Target, the enamine deaminase RidA from Mesorhizobium: MSRGACSTRQSSSQSFRPWCWSSSYGALSSKACSTARSRDSIMDETIGNEALHPLKSRPRGATQHVTAGPYSPVLQVDARHLVVNSGQVAVDMDGNVVGDTIEEQAAATLQNCERQLATADCGLRDVFKVNVYLADLRHWARFNAVYEKVMVEPLPVCTAVQSALLPGFLVEIEMWAVAAKGS

Starting nanobody binder (VHH, numbered sequentially along the chain): QVQLQESGGGLVQPGGSLRLSCAASGLTSRTNAMGWFRQAPGKEREFVAMILVTIRLTDYADSVKGRFTISRDNGKNTVYLQMDSLKPEDTAVYYCAATSEFSLKLRRVSDYDSWGQGTQVTVSS

Predicted starting complex, target first:
Amino acid sequence: MSRGACSTRQSSSQSFRPWCWSSSYGALSSKACSTARSRDSIMDETIGNEALHPLKSRPRGATQHVTAGPYSPVLQVDARHLVVNSGQVAVDMDGNVVGDTIEEQAAATLQNCERQLATADCGLRDVFKVNVYLADLRHWARFNAVYEKVMVEPLPVCTAVQSALLPGFLVEIEMWAVAAKGS
Amino acid sequence: QVQLQESGGGLVQPGGSLRLSCAASGLTSRTNAMGWFRQAPGKEREFVAMILVTIRLTDYADSVKGRFTISRDNGKNTVYLQMDSLKPEDTAVYYCAATSEFSLKLRRVSDYDSWGQGTQVTVSS
């Protein structure tokens, strides 16, 4: 049973309370969550030195359900300057749909998010909230596989739902970011 | 307009390493991917590796997977090919390429619209 990519309490659906969910309960979760983060060593020096981002952090008491996806359950944000993009979809600069698969469209959509944020001197590392709209929730696991390779710790809080999208689009993404200051 | 210049080629013994660089100028925000191809004497140009430049997703030819690593400089228009565990069959002219096409797999020569002049890599026994 899959869990919401960016949103889990529910996972929609049977969440029956759980997201990670096997075992004696904890088996699946501890493997998935911990290994993913501890292996992405490019940010290790920051993690090992505690400060991952100066304006967003996970509160010490925050916990995640064992089947939680690639997102933070809670972020504390020191919001001085907010940067928000309109929902992005998989289009090129000429307005043509890019990609036939959810993997291709997720990558193209995330690229468009990055490019929009960059106009305000922000990047994906500055994002604290992501809203994801999938045309078909059966794509959730495949979407997450791309999303987790692209997004940067500390991961944003995230909500993902199924929604009707304009024809040709498999995913739409809105992001909220925080900047240290107007420079 | 888009100009690509490779460097870092040379002569190396089997098992050795080389790092190729590709400096790009004249790139636009429409450039989606850069890659490396190679051409051995008497053979057709073949795909080696590619990287999506904004979000850094990568793809590799099976023959180099695990031995070669493509990467990109932060904030710069330079792409690298780290080549480890080199074999005589890696001997070729290596070409850098760029494209405005978007795909997770851009493996065909026809997918790329800008090319460098190439740098020679020779792995001699």
């Amino acid at each position: 049973m899959s869990r919401g990519a960016c949103s889990t309490r529910q996972s929609s659906s049977q969440s029956f309370r759980p997201w990670c969910w096997s075992s004696s309960y904890g088996a699946l979760s501890s493997k998935a969550c911990s290994t993913a983060r501890s292996r992405d060593s490019i940010m290790d020096e920051t993690i090992g030195n505690e400060a991952l981002h100066p304006l967003k952090s996970r509160p010490r008491g925050a916990t995640q359900h064992v089947t939680a996806g690639p997102y933070s359950p809670v972020l504390q944000v020191d919001a001085r300057h907010l940067v928000v993009n309109s929902g992005q979809v998989a289009v090129d600069m000429d307005g043509n749909v890019v990609g036939d698969t959810i993997e291709e469209q997720a990558a193209a959509t995330l690229q468009n998010c990055e490019r929009q944020l960059a106009t305000a001197d922000c990047g994906l590392r500055d994002v604290f909230k992501v809203n994801v709209y999938l045309a078909d929730l059966r794509h959730w696991a495949r979407f997450n596989a791309v999303y987790e390779k692209v997004m940067v710790e500390p991961l944003p809080v995230c909500t993902a739902v199924q929604s009707a999208l304009l024809p040709g689009f498999l995913v739409e993404i809105e992001m909220w970011a925080v900047a240290a200051k107007g420079s | 307009q888009v100009q690509l210049q490779e460097s870092g080629g040379g002569l190396v013994q089997p098992g050795g390493s080389l790092r190729l660089s590709c400096a790009a100028s004249g790139l636009t925000s429409r450039t989606n991917a850069m890659g490396w191809f190679r051409q051995a004497p008497g053979k057709e140009r073949e795909f080696v590796a590619m990287i999506l430049v904004t979000i850094r997703l990568t793809d590799y030819a099976d023959s180099v997977k695990g031995r070669f690593t493509i990467s990109r400089d932060n904030g710069k228009n330079t792409v690298y090919l780290q080549m480890d565990s080199l074999k005589p069959e890696d001997t070729a002219v290596y070409y850098c390429a760029a494209t405005s096409e978007f795909s997770l797999k851009l493996r065909r020569v026809s997918d790329y619209d800008s090319w460098g002049q190439g740098t020679q890599v020779t792995v001699s026994s």

All structures and effects reported here were computed by structure prediction rather than measured.

## Trial 1: F102→L

With F102→L in CDR3, the binder's predicted affinity was lower than that of the starting design. Leucine kept the position hydrophobic but removed the aromatic ring. Neither design could be placed reliably on the target, so no particular contact explained the loss.

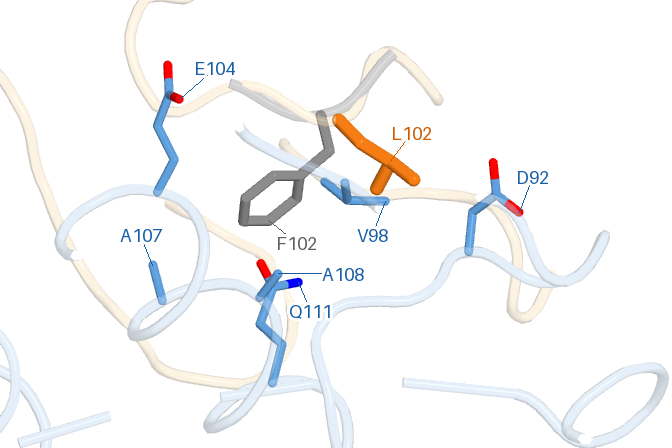
Binder mutation F102→L, with the old side chain in gray, the new one in orange and target residues, including V98, A107 and Q111, in blue. The close-ups each come from a single predicted structure, whose polar contacts are dashed; the text goes by what most predictions agree on, which may be fewer bonds.

## Trial 2: L104→N

When L104→N was made in CDR3, binding was predicted to be poorer than for the starting design. A hydrophobic side chain became a polar amide, which is generally costlier to bury, but the binding geometry was uncertain before and after.

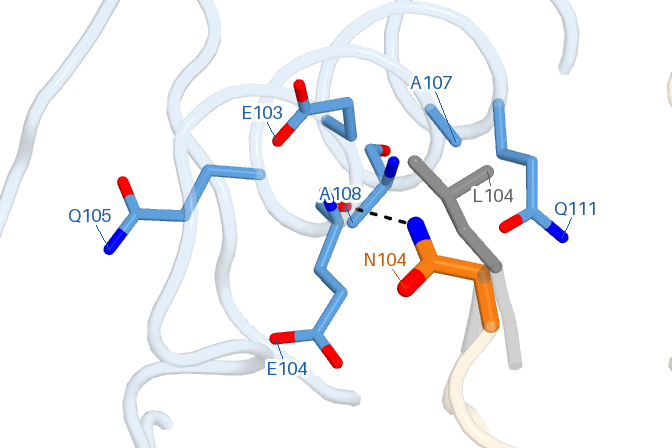
L104→N near target E103, E104 and A107, with the old binder overlaid on the new pose.

## Trial 3: L57→M

Once the binder acquired L57→M in CDR2, the modelled complex was less stable than the starting one. The exchange was conservative, from a branched side chain to a more flexible thioether. With no dependable pose for either design, its cost went unexplained.

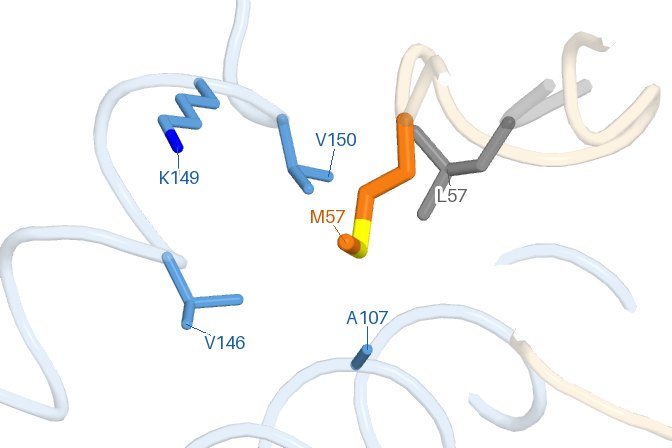
L57→M with target A107, V146, K149 and V150.

## Trial 4: F102→V

On this prediction, F102→V in CDR3 weakened binding relative to the starting design. Neither pose was trustworthy, but leucine and valine had now both fallen short of phenylalanine, suggesting that the position benefited from a large or aromatic side chain.

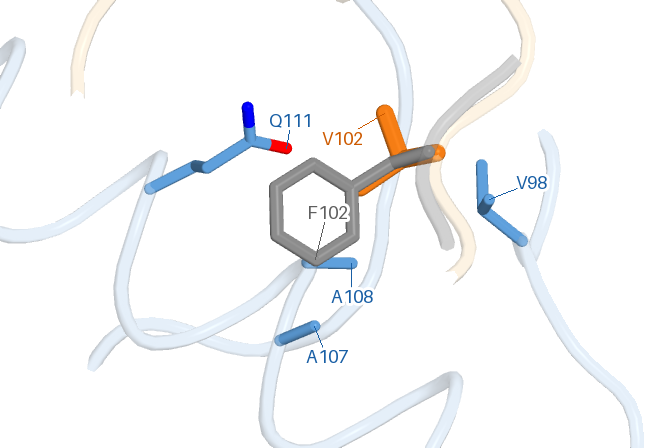
F102→V near target V98, A107, A108 and Q111, with the old binder superposed on the new pose.

## Trial 5: T31→I

Comparing T31→I in CDR1 with the starting design gave the latter the advantage in predicted binding. Isoleucine kept threonine's branching but replaced its hydroxyl with nonpolar bulk. Contacts could not be assigned in either design.

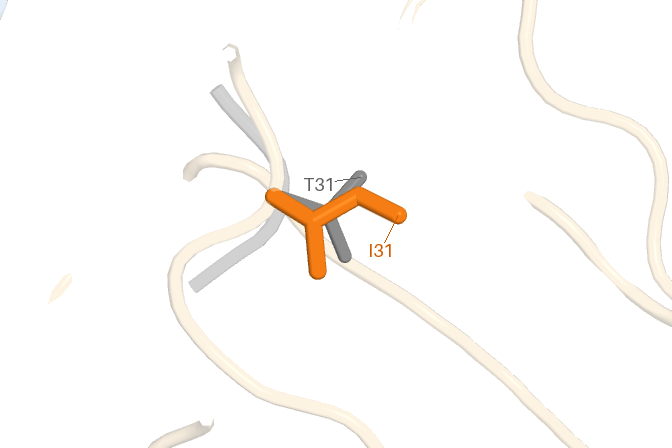
T31→I, with no target residue near enough to draw.

## Trial 6: R30→P

The CDR1 variant R30→P had a lower computed affinity than the starting design. Proline removed a positive charge and a backbone hydrogen-bond donor while restricting the loop. The uncertain poses could not show which change mattered.

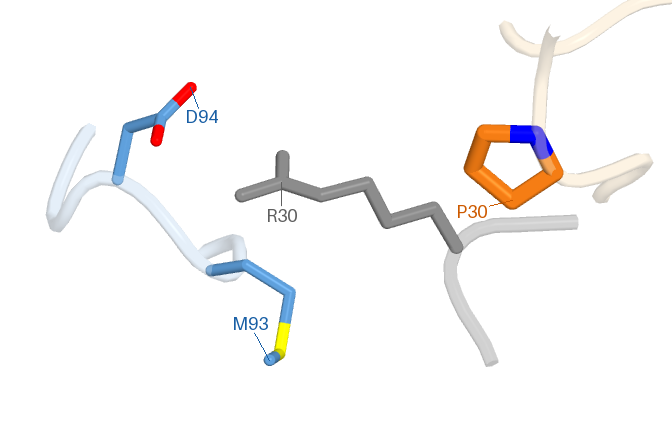
R30→P with target M93 and D94.

## Trial 7: N32→F and L57→N

With N32→F in CDR1 and L57→N in CDR2, binding was expected to be poorer than for the starting design. One loop gained an aromatic ring while the other lost a hydrophobic side chain. Neither design docked convincingly, and the two effects could not be separated.

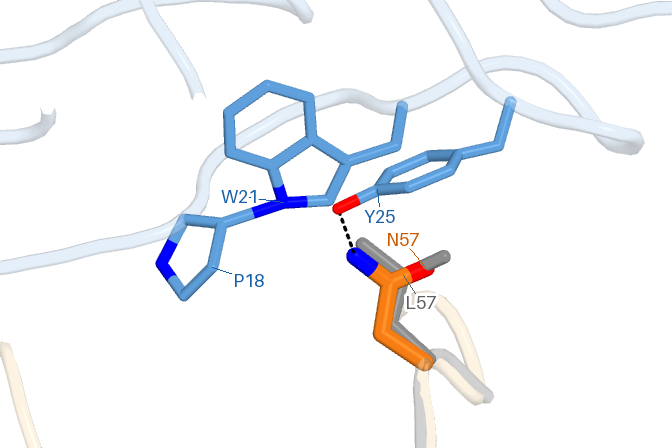
L57→N near target P18, W21 and Y25, with the old binder overlaid on the new pose.

## Trial 8: R30→K and F102→Q

After the binder acquired R30→K in CDR1 and F102→Q in CDR3, the predicted complex was less stable than the starting one. Lysine preserved the positive charge, whereas glutamine replaced a ring with an amide. The result agreed with the earlier substitutions of F102, although neither mutation was isolated and both poses were uncertain.

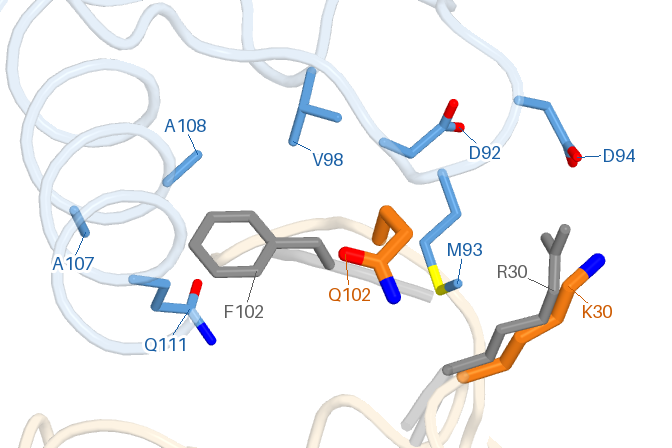
R30→K and F102→Q with target residues including M93, D94, V98 and A107.

## Trial 9: I55→N

By this prediction, I55→N in CDR2 made binding weaker than in the starting design. The two side chains are broadly similar in size, so lost hydrophobicity was a plausible cause, though no reliable pose supported it.

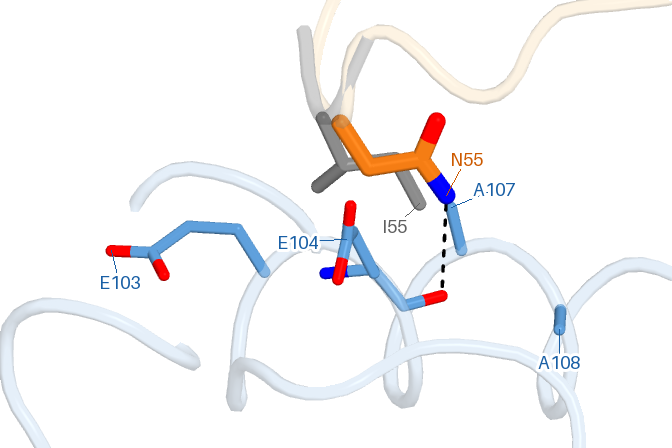
I55→N near target E103, E104, A107 and A108, with the old binder superposed on the new pose.

## Trial 10: N32→P and L104→W

Against a variant carrying N32→P in CDR1 and L104→W in CDR3, the starting design had the advantage in modelled binding and remained the best design so far. Either proline's rigidity or tryptophan's bulk could have been responsible, and neither design had a well-defined placement.

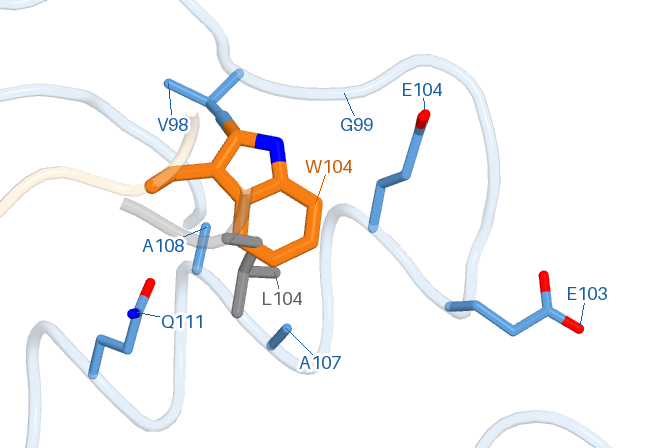
L104→W near target V98, E103 and E104, with the old binder overlaid on the new pose.

## Trial 11: R30→Y

The CDR1 variant R30→Y had a higher predicted affinity than the starting design and became the best design so far. A credible pose emerged, in which binder Y30 lay against target M93. Aromatic rings pair well with methionine's polarizable side chain, which may have helped the binder settle. The earlier contacts of R30 were too uncertain for comparison.

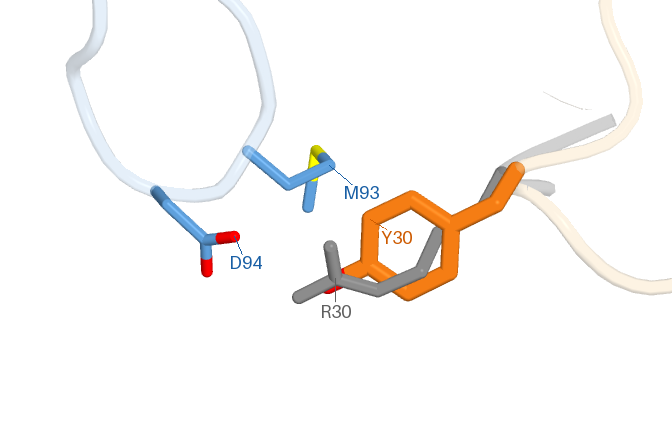
R30→Y with target M93 and D94.

## Trial 12: S29→D

When S29→D was made in CDR1, predicted binding was far poorer than for the best design so far, and the mutation was dropped. The backbone of binder S29 had hydrogen-bonded to target R115, whereas the variant could no longer be placed reliably. Aspartate might seem a natural partner for arginine, but the existing bond used the main chain. The carboxylate may have disturbed the loop shape that presented it.

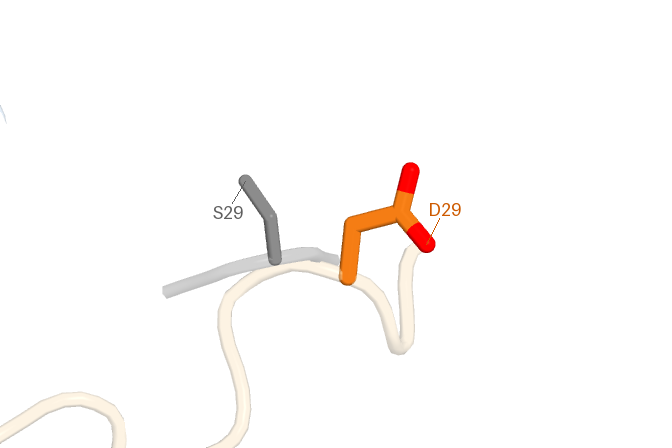
S29→D, with the variant overlaid on the earlier design's pose and no target residue near enough to draw.

## Trial 13: T54→G

Once the binder acquired T54→G in CDR2, the modelled complex was more stable than that of the best design so far, and G54 was carried forward with Y30. Binder T54 had rested against target Q111 and E114, on a helix. Glycine only grazed E114, and the pose shifted. Since less local contact accompanied the gain, removing the side chain may have relieved crowding or freed the backbone to seat the loop better.

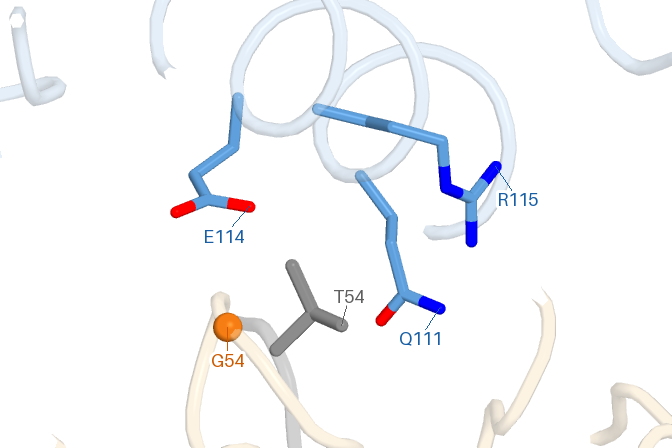
T54→G with target Q111, E114 and R115.

## Trial 14: G54→S and F102→L

On this prediction, G54→S in CDR2 with F102→L in CDR3 made binding much weaker than in the best design so far, and neither was kept. Binder G54 had brushed target E114, while F102 had nestled against target V98, A107, A108 and Q111. The variant lacked a dependable pose. Leucine probably covered this largely nonpolar patch less well, consistent with trial 1, but restoring a side chain at position 54 may also have contributed.

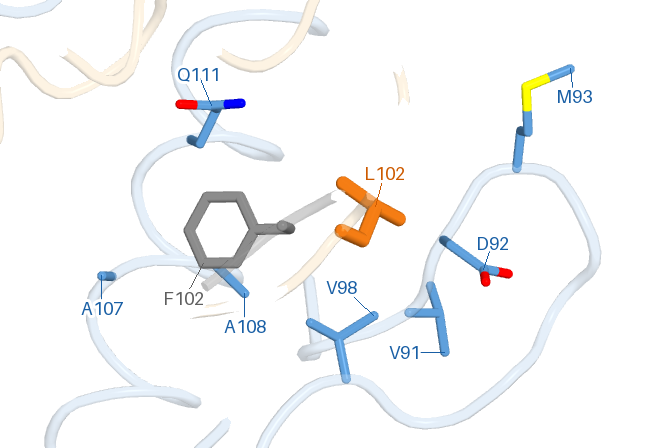
F102→L near target V98, A107, A108 and Q111, with the variant superposed on the earlier design's pose.

## Trial 15: T99→G

T99→G in CDR3 roughly tied with the best design so far in predicted binding and was not adopted. Neither threonine nor glycine made a persistent contact with the target. Although the pose shifted, this side chain appeared to contribute little to the interface.

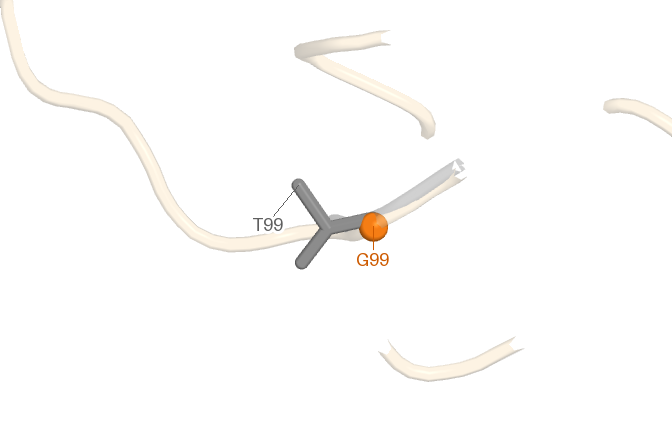
T99→G, with no target residue close enough to show.

## Trial 16: N32→R

The CDR1 variant N32→R had a higher computed affinity than the best design so far and replaced it. Binder N32 had hydrogen-bonded to target Q111 and R115. R32 lay along target Q111, bonded to it through both side chain and backbone, and formed hydrogen bonds with target N112 and the backbone of V91.

Arginine's reach and hydrogen-bond donors apparently outweighed its closeness to the like charge of target R115. The pose also shifted, with binder F102 trading its contact with target Q111 for one with E104.

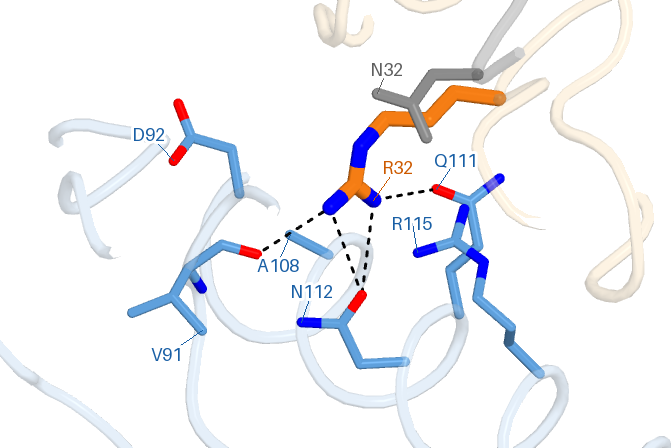
N32→R with target residues including V91, Q111, N112 and R115.

## Trial 17: Y30→R and R56→D

With Y30→R in CDR1 and R56→D in CDR2, binding was predicted to be better than for the best design so far, and both were kept. The restored binder R30 maintained tyrosine's contact with target M93 and added a salt bridge to target D94. Binder R56 had only skimmed target K149, V150, M151 and V152, and D56 made no lasting contact.

The salt bridge may have helped, as may removing a positive charge near target K149, but neither mutation was tested alone here. Tyrosine had outperformed arginine in trial 11, so any benefit of R30 probably depended on the other mutations now present.

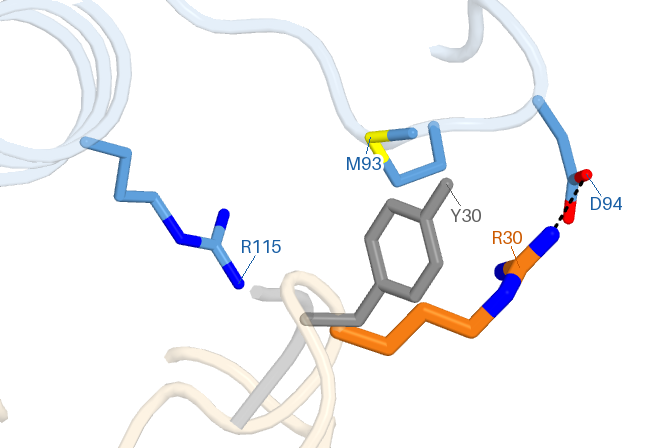
Y30→R with target M93, D94 and R115.

## Trial 18: G54→R and I55→S

After the binder acquired G54→R and I55→S in CDR2, the predicted complex was far less stable than that of the best design so far, and both were discarded. Binder G54 had made glancing contact with target E114 and L124, and I55 had sat against target A107, L110, Q111 and V150. The variant had no reliable placement. Arginine could have crowded the helix, and serine could have left a mostly hydrophobic patch uncovered, but their shares were unresolved.

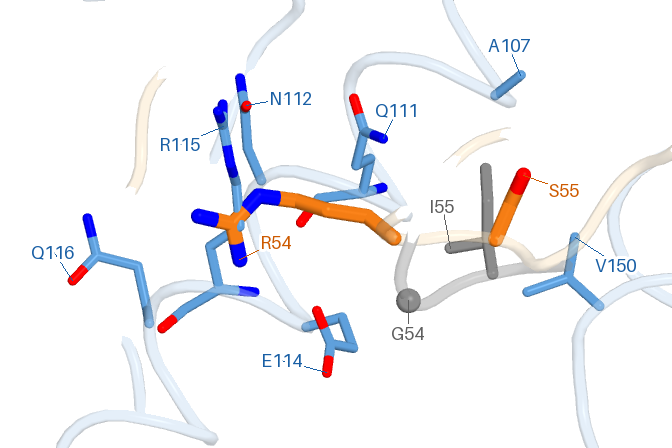
G54→R and I55→S near target A107, Q111, E114 and V150, with the variant overlaid on the earlier design's pose.

## Final design and target preferences

The best design overall came from trial 17: QVQLQESGGGLVQPGGSLRLSCAASGLTSRTRAMGWFRQAPGKEREFVAMILVGIDLTDYADSVKGRFTISRDNGKNTVYLQMDSLKPEDTAVYYCAATSEFSLKLRRVSDYDSWGQGTQVTVSS

It differed from the start by N32→R, T54→G and R56→D. Its predicted binding was far better, although the interface was modelled with only moderate confidence.

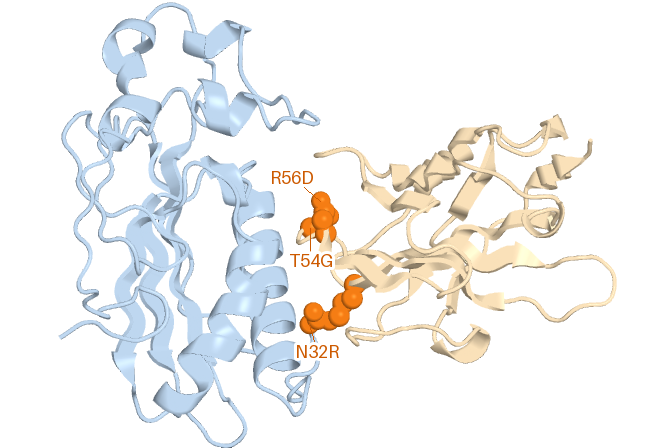
The final complex, with the target in pale blue, the binder in pale orange and side chains that differ from the start as orange spheres.

The predictions favored hydrophobic side chains against the target's helices. Binder I55 covered target A107, L110, Q111 and V150, and an aromatic F102 covered target V98, E104, A107 and A108. Binder L57 rested on target K149 and V150, and binder L104 on target E103 and E104.

Polar contacts completed the interface. The predictions favored a long hydrogen-bond donor at binder position 32, reaching target V91, Q111 and N112. Position 30 suited a side chain able to lie against target M93, with arginine also pairing with D94. The backbones of binder S29 and T31 bonded to target R115, and that of binder V53 to target Q111, suggesting that loop shape mattered too.

Glycine was preferred at binder position 54. The predictions argued against aspartate at 29, proline at 30, isoleucine at 31, methionine at 57, smaller nonaromatic residues at 102, and polar replacements at 55 or 104.